A nanobody against the RNA-binding protein Aflv_0099

The target was Aflv_0099, a small RNA-binding protein from Bacillota. Its site comprised a strand near the amino terminus and the neighbouring helices and loops. Every structure here was predicted, and every judgement about binding was drawn from those predictions rather than from measurement.

Target sequence: MSYEKVAQAKQIVVGTKQTVRALKDGNVKEVVVAEDADVAVIEKVVKAANDRNVPILKVDSTKKLGKACGIDVGAAAVAIIR

Starting nanobody (VHH): EVQLVESGGRLVRTGGSLRLSCAASGFTFSIRMMGWFRQAPGKEREVVAAIYNKSGIMWHADFVKGRFTISRDNAKNTVYLQMNSLKPEDTAVYYCAARAPLGSGLLNLYWGQGTQVTVSS

Folding the sequences together gives this model.
């Protein structure tokens, strides 16, 4: 479900640092985080999204999330851009 | 100018086969992934299959597994969807899509115009 939303999103930003930067820029519709990622890694994303009232969607696998983004590596966080 | 051009959609009988192709041109940045989506009348667009540029790893949706196969030309400018054992429920517009960088850290999803596949009883 959430993987399909990422796969079809017109514009995305992939990665923890890049997602936090996009949240600060204010153009993020939703954030997707992978539950099997290191808590310390995703905690920054979760805080930044909550501070800005941006919905957070959780998925179970960094490997699957990376595939949904169209990359050959895992992804811990993805920003779906407005 | 970025273009994705699908071809090969037509009317086929149940149980038949069809091969779709998609040619990509005009991309400034390397394409990361190409894939096929479909949209049946009154339904949401759904992913059918994808192929990742660097690894060549292929992915297929469960509803087409064993029947459809994505592949690409070695030159990486063209992807194909081989469709076997076609069913009426496979009737849809099939769209080629590509995920590629746009710049500034963005990954954009580009779409073709679609090609109609109709599977008759």
């Amino acid at each position: 479900m959430s993987y399909e939303k990422v796969a079809q999103a017109k514009q995305i930003v992939v990665g923890t640092k890049q997602t936090v930067r996009a949240l600060k820029d204010g153009n993020v519709k939703e954030v997707v985080v992978a539950e099997d990622a290191d808590v310390a890694v995703i905690e920054k994303v979760v805080k930044a999204a909550n501070d800005r009232n941006v919905p957070i969607l959780k998925v179970d696998s960094t490997k699957k999330l990376g595939k949904a983004c169209g990359i050959d590596v895992g992804a811990a966080a993805v920003a779906i851009i407005r | 100018e970025v273009q994705l051009v699908e071809s090969g959609g037509r009317l086929v009988r149940t149980g038949g086969s069809l091969r779709l192709s998609c040619a990509a041109s005009g991309f400034t940045f390397s394409i990361r992934m190409m894939g096929w989506f479909r949209q049946a009348p009154g339904k949401e667009r759904e992913v059918v299959a994808a192929i990742y540029n660097k690894s060549g790893i292929m992915w297929h949706a469960d509803f087409v597994k064993g029947r459809f196969t994505i592949s690409r030309d070695n030159a990486k400018n063209t992807v194909y969807l081989q469709m076997n054992s076609l069913k009426p429920e496979d009737t849809a517009v099939y769209y080629c899509a590509a995920r590629a960088p746009l710049g500034s850290g963005l990954l954009n999803l580009y779409w073709g115009q679609g090609t109609q596949v109709t599977v008759s009883s």

At the outset, the nanobody's CDR3 loop lay along target residues V6 to I12, its framework met target E4 and Q8, and CDR1 and CDR2 covered the target stretch from K67 to D72. Each variant carried swaps in the parent sequence, meaning the best nanobody so far, and was compared with it.

The first variant combined S55N in CDR2 with R99Q and N108Q in CDR3, and it ranked far worse. Binder S55 had hydrogen-bonded to target D72, while binder R99 had bonded to the backbone of target V6, A7 and A9 and rested against I12. Binder N108 had been peripheral. The variant could not be placed reliably, and no single swap could be blamed.

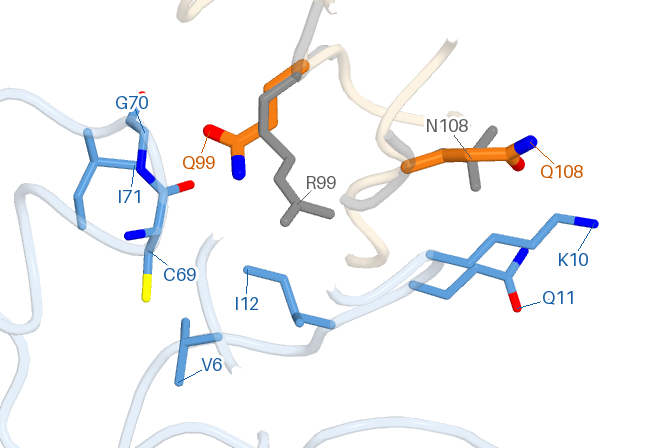
R99Q and N108Q are overlaid on the earlier pose near target V6, K10, Q11 and I12, with old side chains gray, new ones orange and target residues blue. Only one of the repeated predictions is pictured each time, with dashes for its possible hydrogen bonds; the text goes by what most predictions agree on, which may be fewer bonds.

With R99F alone, computed binding went down steeply, and no dependable complex emerged. Arginine can donate hydrogen bonds to several backbone carbonyls at once, a role that a phenyl ring presumably could not fill.

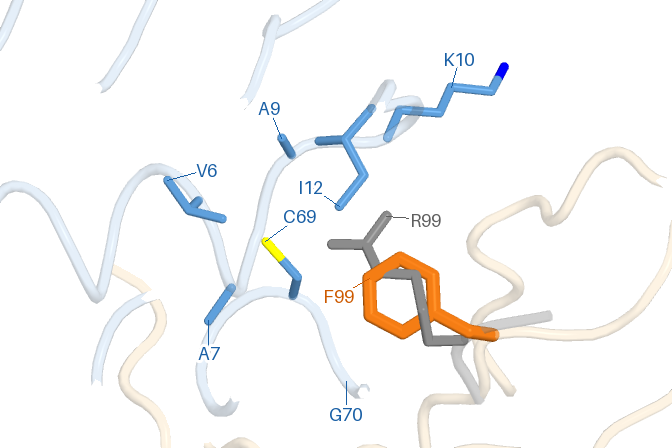
R99F is overlaid on the earlier pose beside target V6, A7, A9 and I12.

The CDR3 swap L109V scored far below the parent sequence. The leucine had lain against target Q8 and K10 and formed a main-chain hydrogen bond with K10. Valine is shorter and branches closer to the backbone, so it may have fitted poorly, although the model was too uncertain to show this.

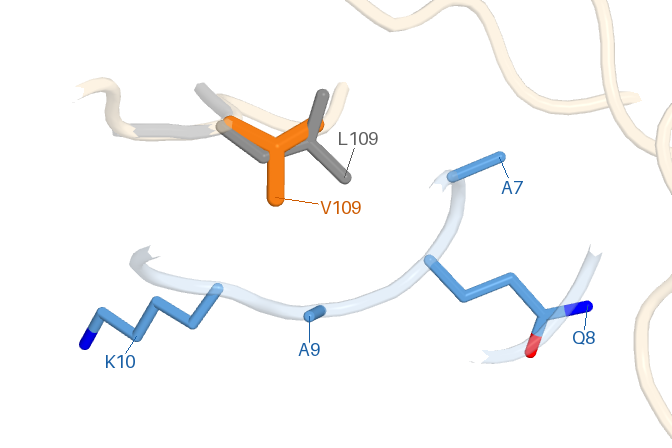
L109V is shown with target A7, Q8, A9 and K10.

R99I ranked far worse and left the binding mode unresolved. Isoleucine could in principle have kept a nonpolar contact with target I12, but its side chain had nothing to donate to the target backbone.

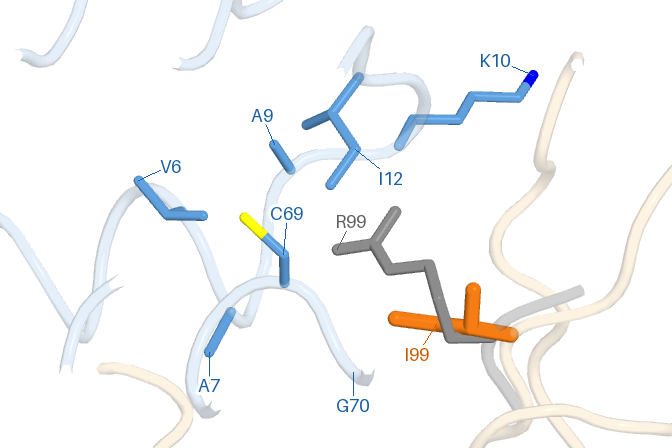
R99I is superimposed on the earlier pose near target V6, A7, A9 and I12.

R99H sent computed binding sharply down, again without a trustworthy structure. Histidine can donate hydrogen bonds, so polarity alone seemed insufficient; bridging target V6, A7 and A9 probably took arginine's reach and multiple donors.

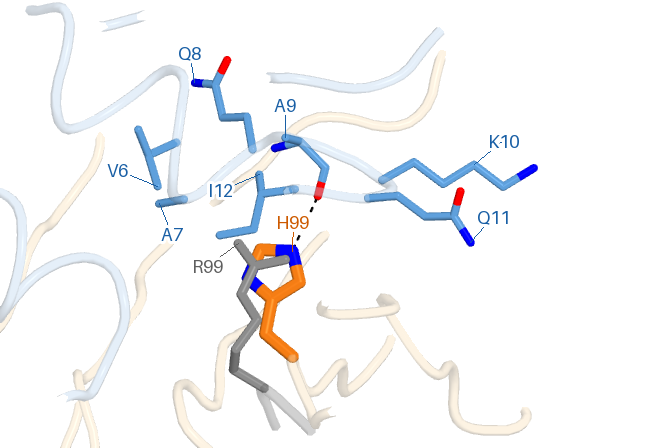
R99H appears alongside target residues V6 to I12.

The CDR2 swap I57S ranked better and entered the parent sequence. Isoleucine had made no lasting contact, whereas serine brushed target K67 and D72. A small polar group may have suited these charged neighbours, though such faint contacts did not fully explain the gain.

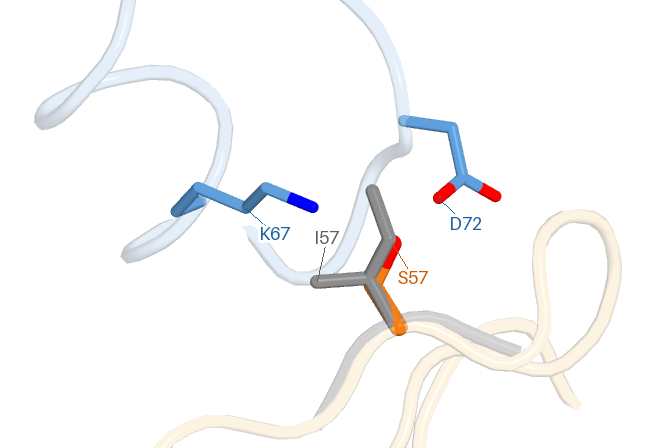
I57S is shown beside target K67 and D72.

A variant with R32P in CDR1 and N108H and L109D in CDR3 scored far below the new parent sequence. Binder R32 and N108 had only grazed the target, while binder L109 had nestled against target Q8, A9 and K10. A carboxylate there was a plausible cause, but with three swaps and no reliable structure this remained a guess.

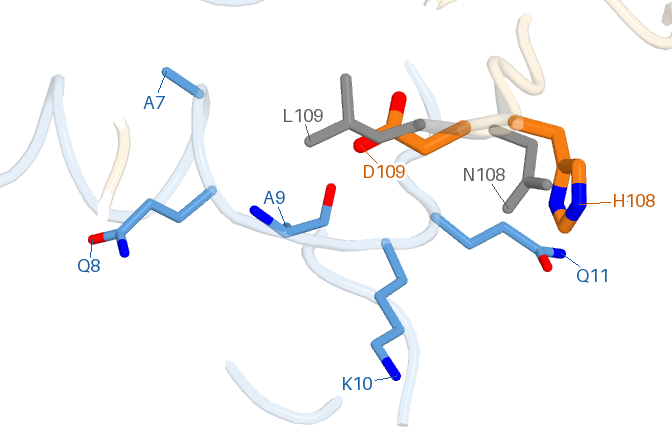
L109D and N108H appear with target residues A7 to Q11.

Computed binding fell a long way when S57T, R99G and N108D were combined, and the nanobody had no clear placement. Glycine removed the side chain that had bridged the target backbone, which probably mattered more than the changes at the two lightly contacting positions.

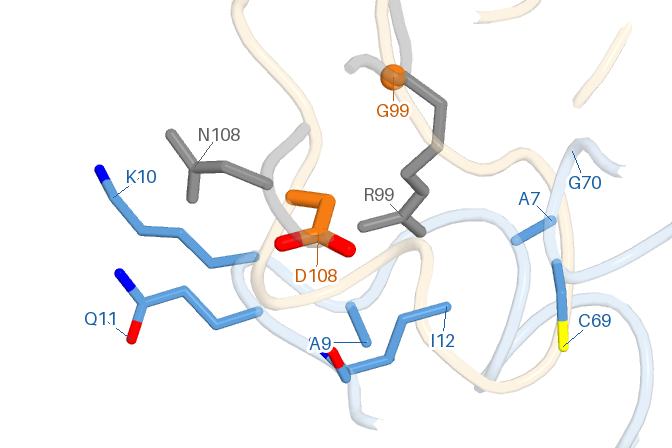
R99G and N108D are overlaid on the earlier pose near target A7, A9, K10 and Q11.

L107K, in CDR3, ranked far worse. The main-chain hydrogen bond to target I12 survived, but the packing against that residue was lost. This nonpolar spot apparently called for a hydrophobic side chain rather than a charged one.

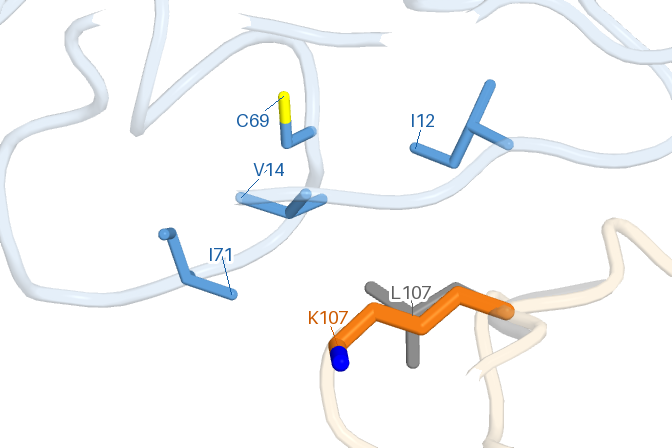
L107K is shown among target I12, V14, C69 and I71.

With L107Y, computed binding went up, and the swap was kept. Tyrosine preserved both interactions with target I12 and extended the packing to target V14 and I71, suggesting that its ring covered the hydrophobic patch more fully. Binder G105 also gained a main-chain hydrogen bond with target V14, and binder R99 now bonded to the backbone of target C69 and leaned on G70.

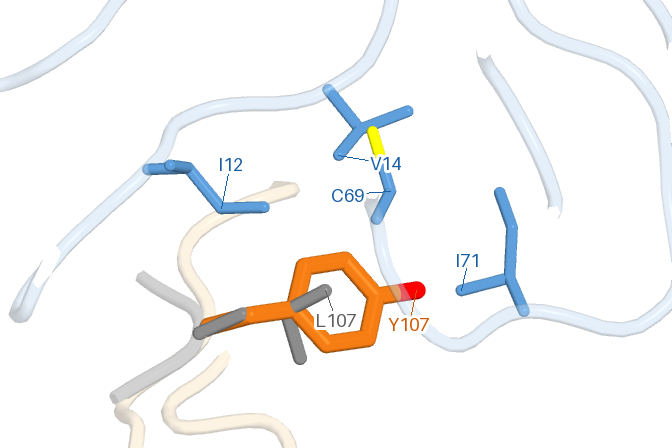
L107Y is shown among target I12, V14, C69 and I71.

The CDR3 swap S104P scored level with the parent sequence and was not retained. Proline, like serine, only skimmed target Q18, and a new contact between binder L106 and target Q11 brought no evident benefit.

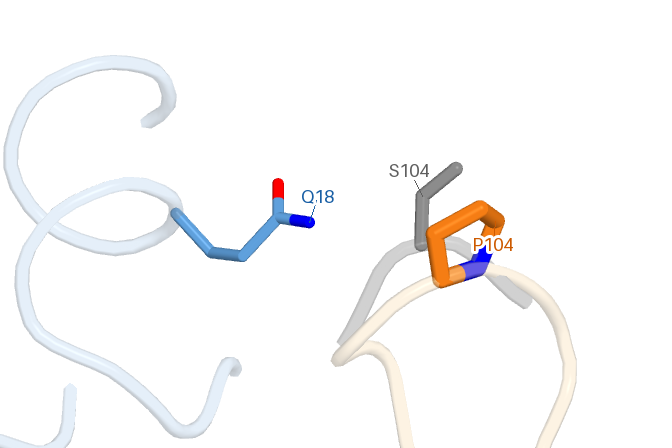
S104P appears next to target Q18.

Together, Y52G in CDR2, S104N and Y107L drove computed binding far down. Binder Y52 had bonded to the backbone of target K67 and covered K67, G70 and I71; glycine merely grazed target D72. Leucine gave up target V14 and I71, and asparagine made no lasting contact. Backbone hydrogen bonds from binder V47 to target E4 and from binder K54 and S55 to target D72 also vanished. New packing of binder L106 on target I81 and binder W111 on target K10 evidently did not compensate, but the cost of each swap could not be separated.

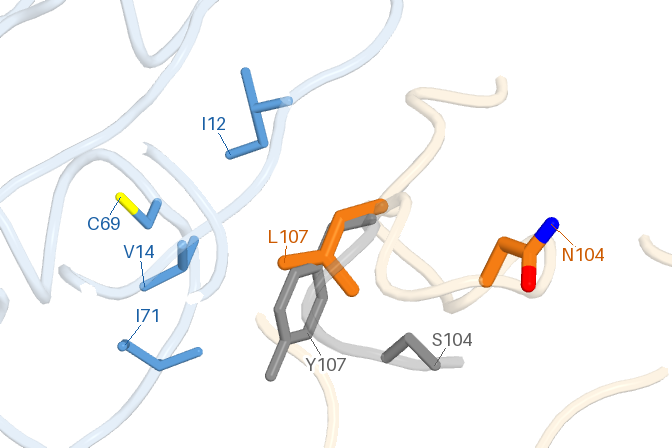
Y107L and S104N are shown with target I12, V14, C69 and I71.

The variant carrying M33A in CDR1, S104P and N108Q scored above the parent sequence and replaced it. Alanine kept methionine's contact with target G70, and proline stayed at the fringe near target Q18. Glutamine, one methylene longer than asparagine, formed a hydrogen bond to target Q11. That bond was the most visible change, although no variant isolated its contribution.

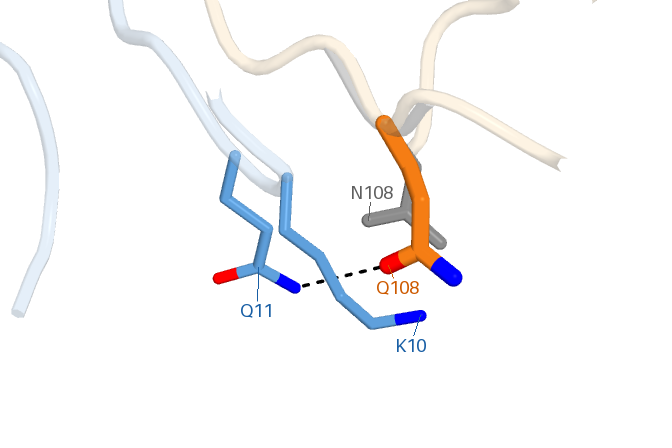
N108Q is shown beside target K10 and Q11.

Q108E left computed binding essentially unchanged, so glutamine stayed. Glutamate kept the bond to target Q11 and added packing and a salt bridge with target K10. The cost of stripping water from the charges may have cancelled that gain.

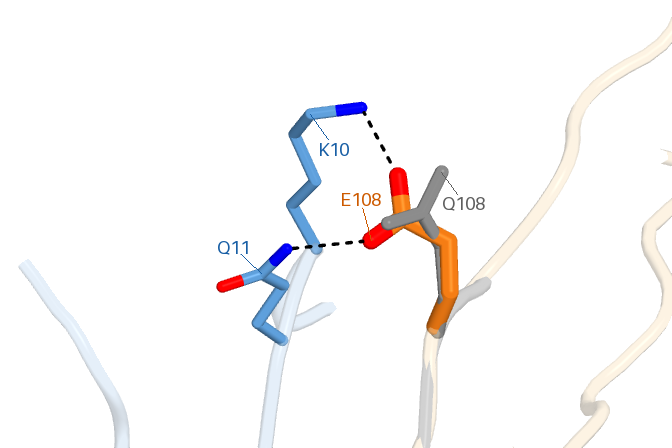
Q108E is shown beside target K10 and Q11.

A33L, joined by K54F and S55R in CDR2, ranked far worse. Leucine still met target G70, but the hydrogen bonds from binder positions 54 and 55 to target D72 were lost, as was one that binder S57 had by then formed with target K67. Binder Y52 and Q108 gained packing on target I71 and Q11, respectively. The bulkier CDR2 residues may have unseated the loop, though neither was tested alone.

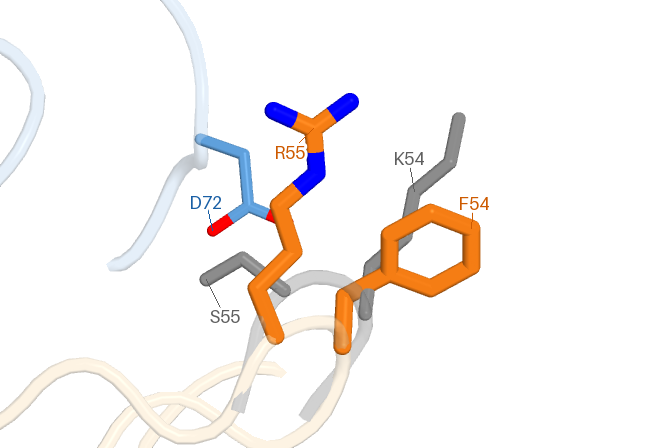
S55R and K54F appear with target D72.

R99S scored far below the parent sequence. Serine lost the bonds to target V6, A7 and A9 and scarcely reached G70. The framework loosened too: binder F37 and R45 lost their contacts with target Q8, and binder V47 its packing on target E4. New contacts from binder Y52, W59 and Q108 did not make up the difference, suggesting that arginine helped to seat the wider interface.

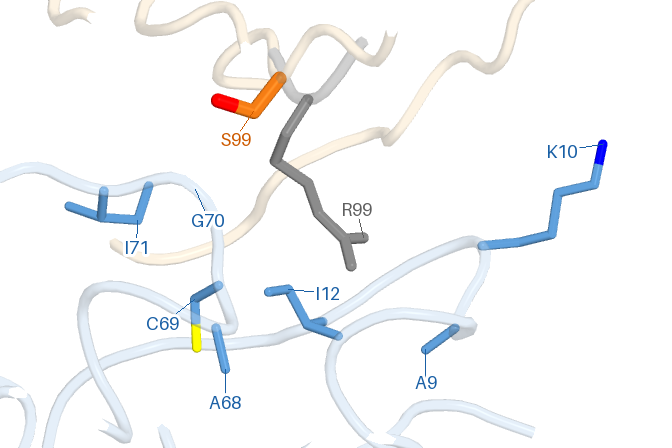
R99S is shown near target A9, I12, C69 and G70.

Computed binding dropped heavily with R32Y, S57H and R99I, and no convincing complex was predicted. Binder R32 had been marginal, whereas binder S57 had bonded to target K67. R99I had already been damaging alone and could have accounted for the drop.

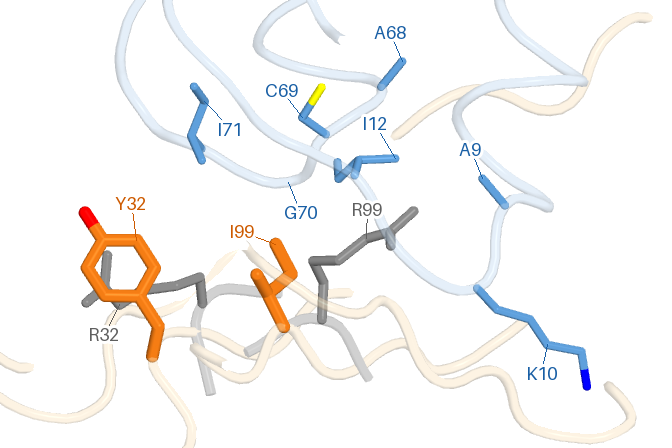
R99I and R32Y are overlaid on the earlier pose near target A9, I12, G70 and I71.

The CDR3 swap L106Y ranked about the same and was not adopted. Leucine had lightly touched target Q11, I12 and V13; tyrosine pressed against Q11, V13 and I81, and binder L102 also met target Q11. The contacts did not explain why this larger footprint brought no advantage.

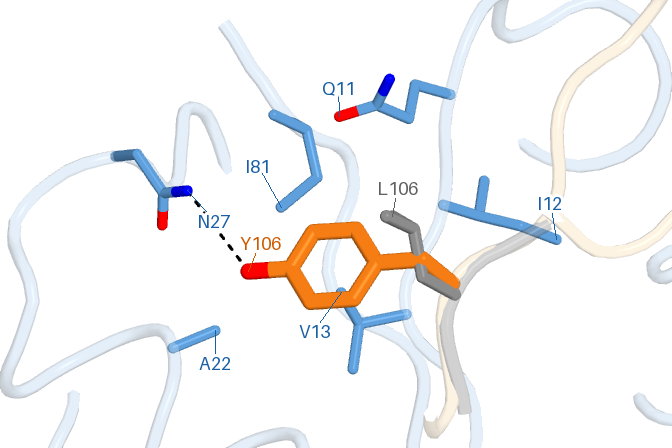
L106Y appears with target Q11, I12, V13 and I81.

R99Y ranked far worse and gave no reliable placement. A single hydroxyl on a rigid ring was probably no substitute for arginine's spread of bonds to the target backbone.

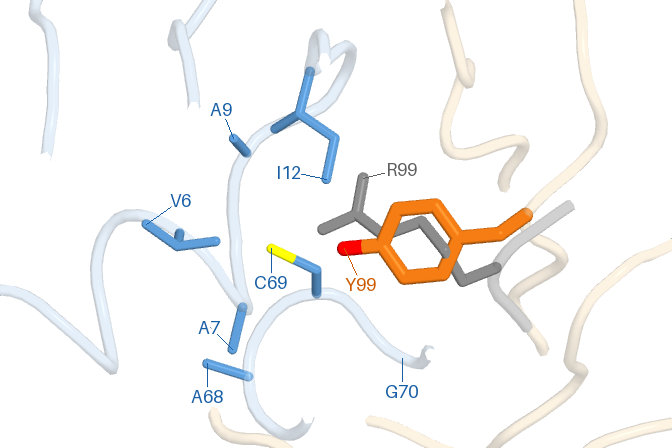
R99Y is superimposed on the earlier pose beside target V6, A7, A9 and I12.

The best design overall carried M33A, I57S, S104P, L107Y and N108Q. It ranked far better than the starting nanobody, and its interface was predicted with confidence.

Final sequence: EVQLVESGGRLVRTGGSLRLSCAASGFTFSIRAMGWFRQAPGKEREVVAAIYNKSGSMWHADFVKGRFTISRDNAKNTVYLQMNSLKPEDTAVYYCAARAPLGPGLYQLYWGQGTQVTVSS

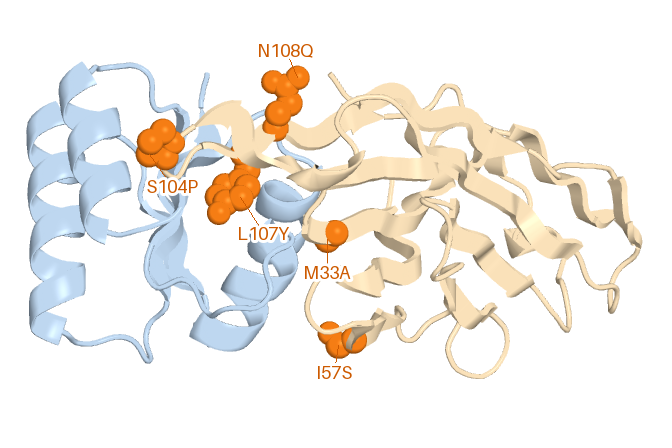
The final complex is shown with the target pale blue, the binder pale orange and the side chains that differ from the start as orange spheres.

The predictions favored a binder that engaged this target's exposed backbone. Arginine at binder position 99 bonded to target V6, A7 and A9, and no replacement tried was tolerated. Binder G105, Y107 and L109 paired their main chains with target V14, I12 and K10, respectively. Position 107 did best with an aromatic ring across target I12, V14 and I71, and position 109 with leucine.

Around that core, the favored designs kept binder Y52 against target K67 and G70, the binder's K54 and S55 bonded to target D72, a small polar residue at binder position 57, and the framework seated on target E4 and Q8. Binder position 108 accepted glutamine or glutamate, position 33 accepted alanine, and positions 104 and 106 allowed some change. The predictions argued against lysine at 107 and valine at 109 and, less certainly because the swaps came in groups, against aspartate at 109, loss of the ring at 52, and phenylalanine and arginine at 54 and 55. Extra contacts at the rim did not by themselves raise computed binding.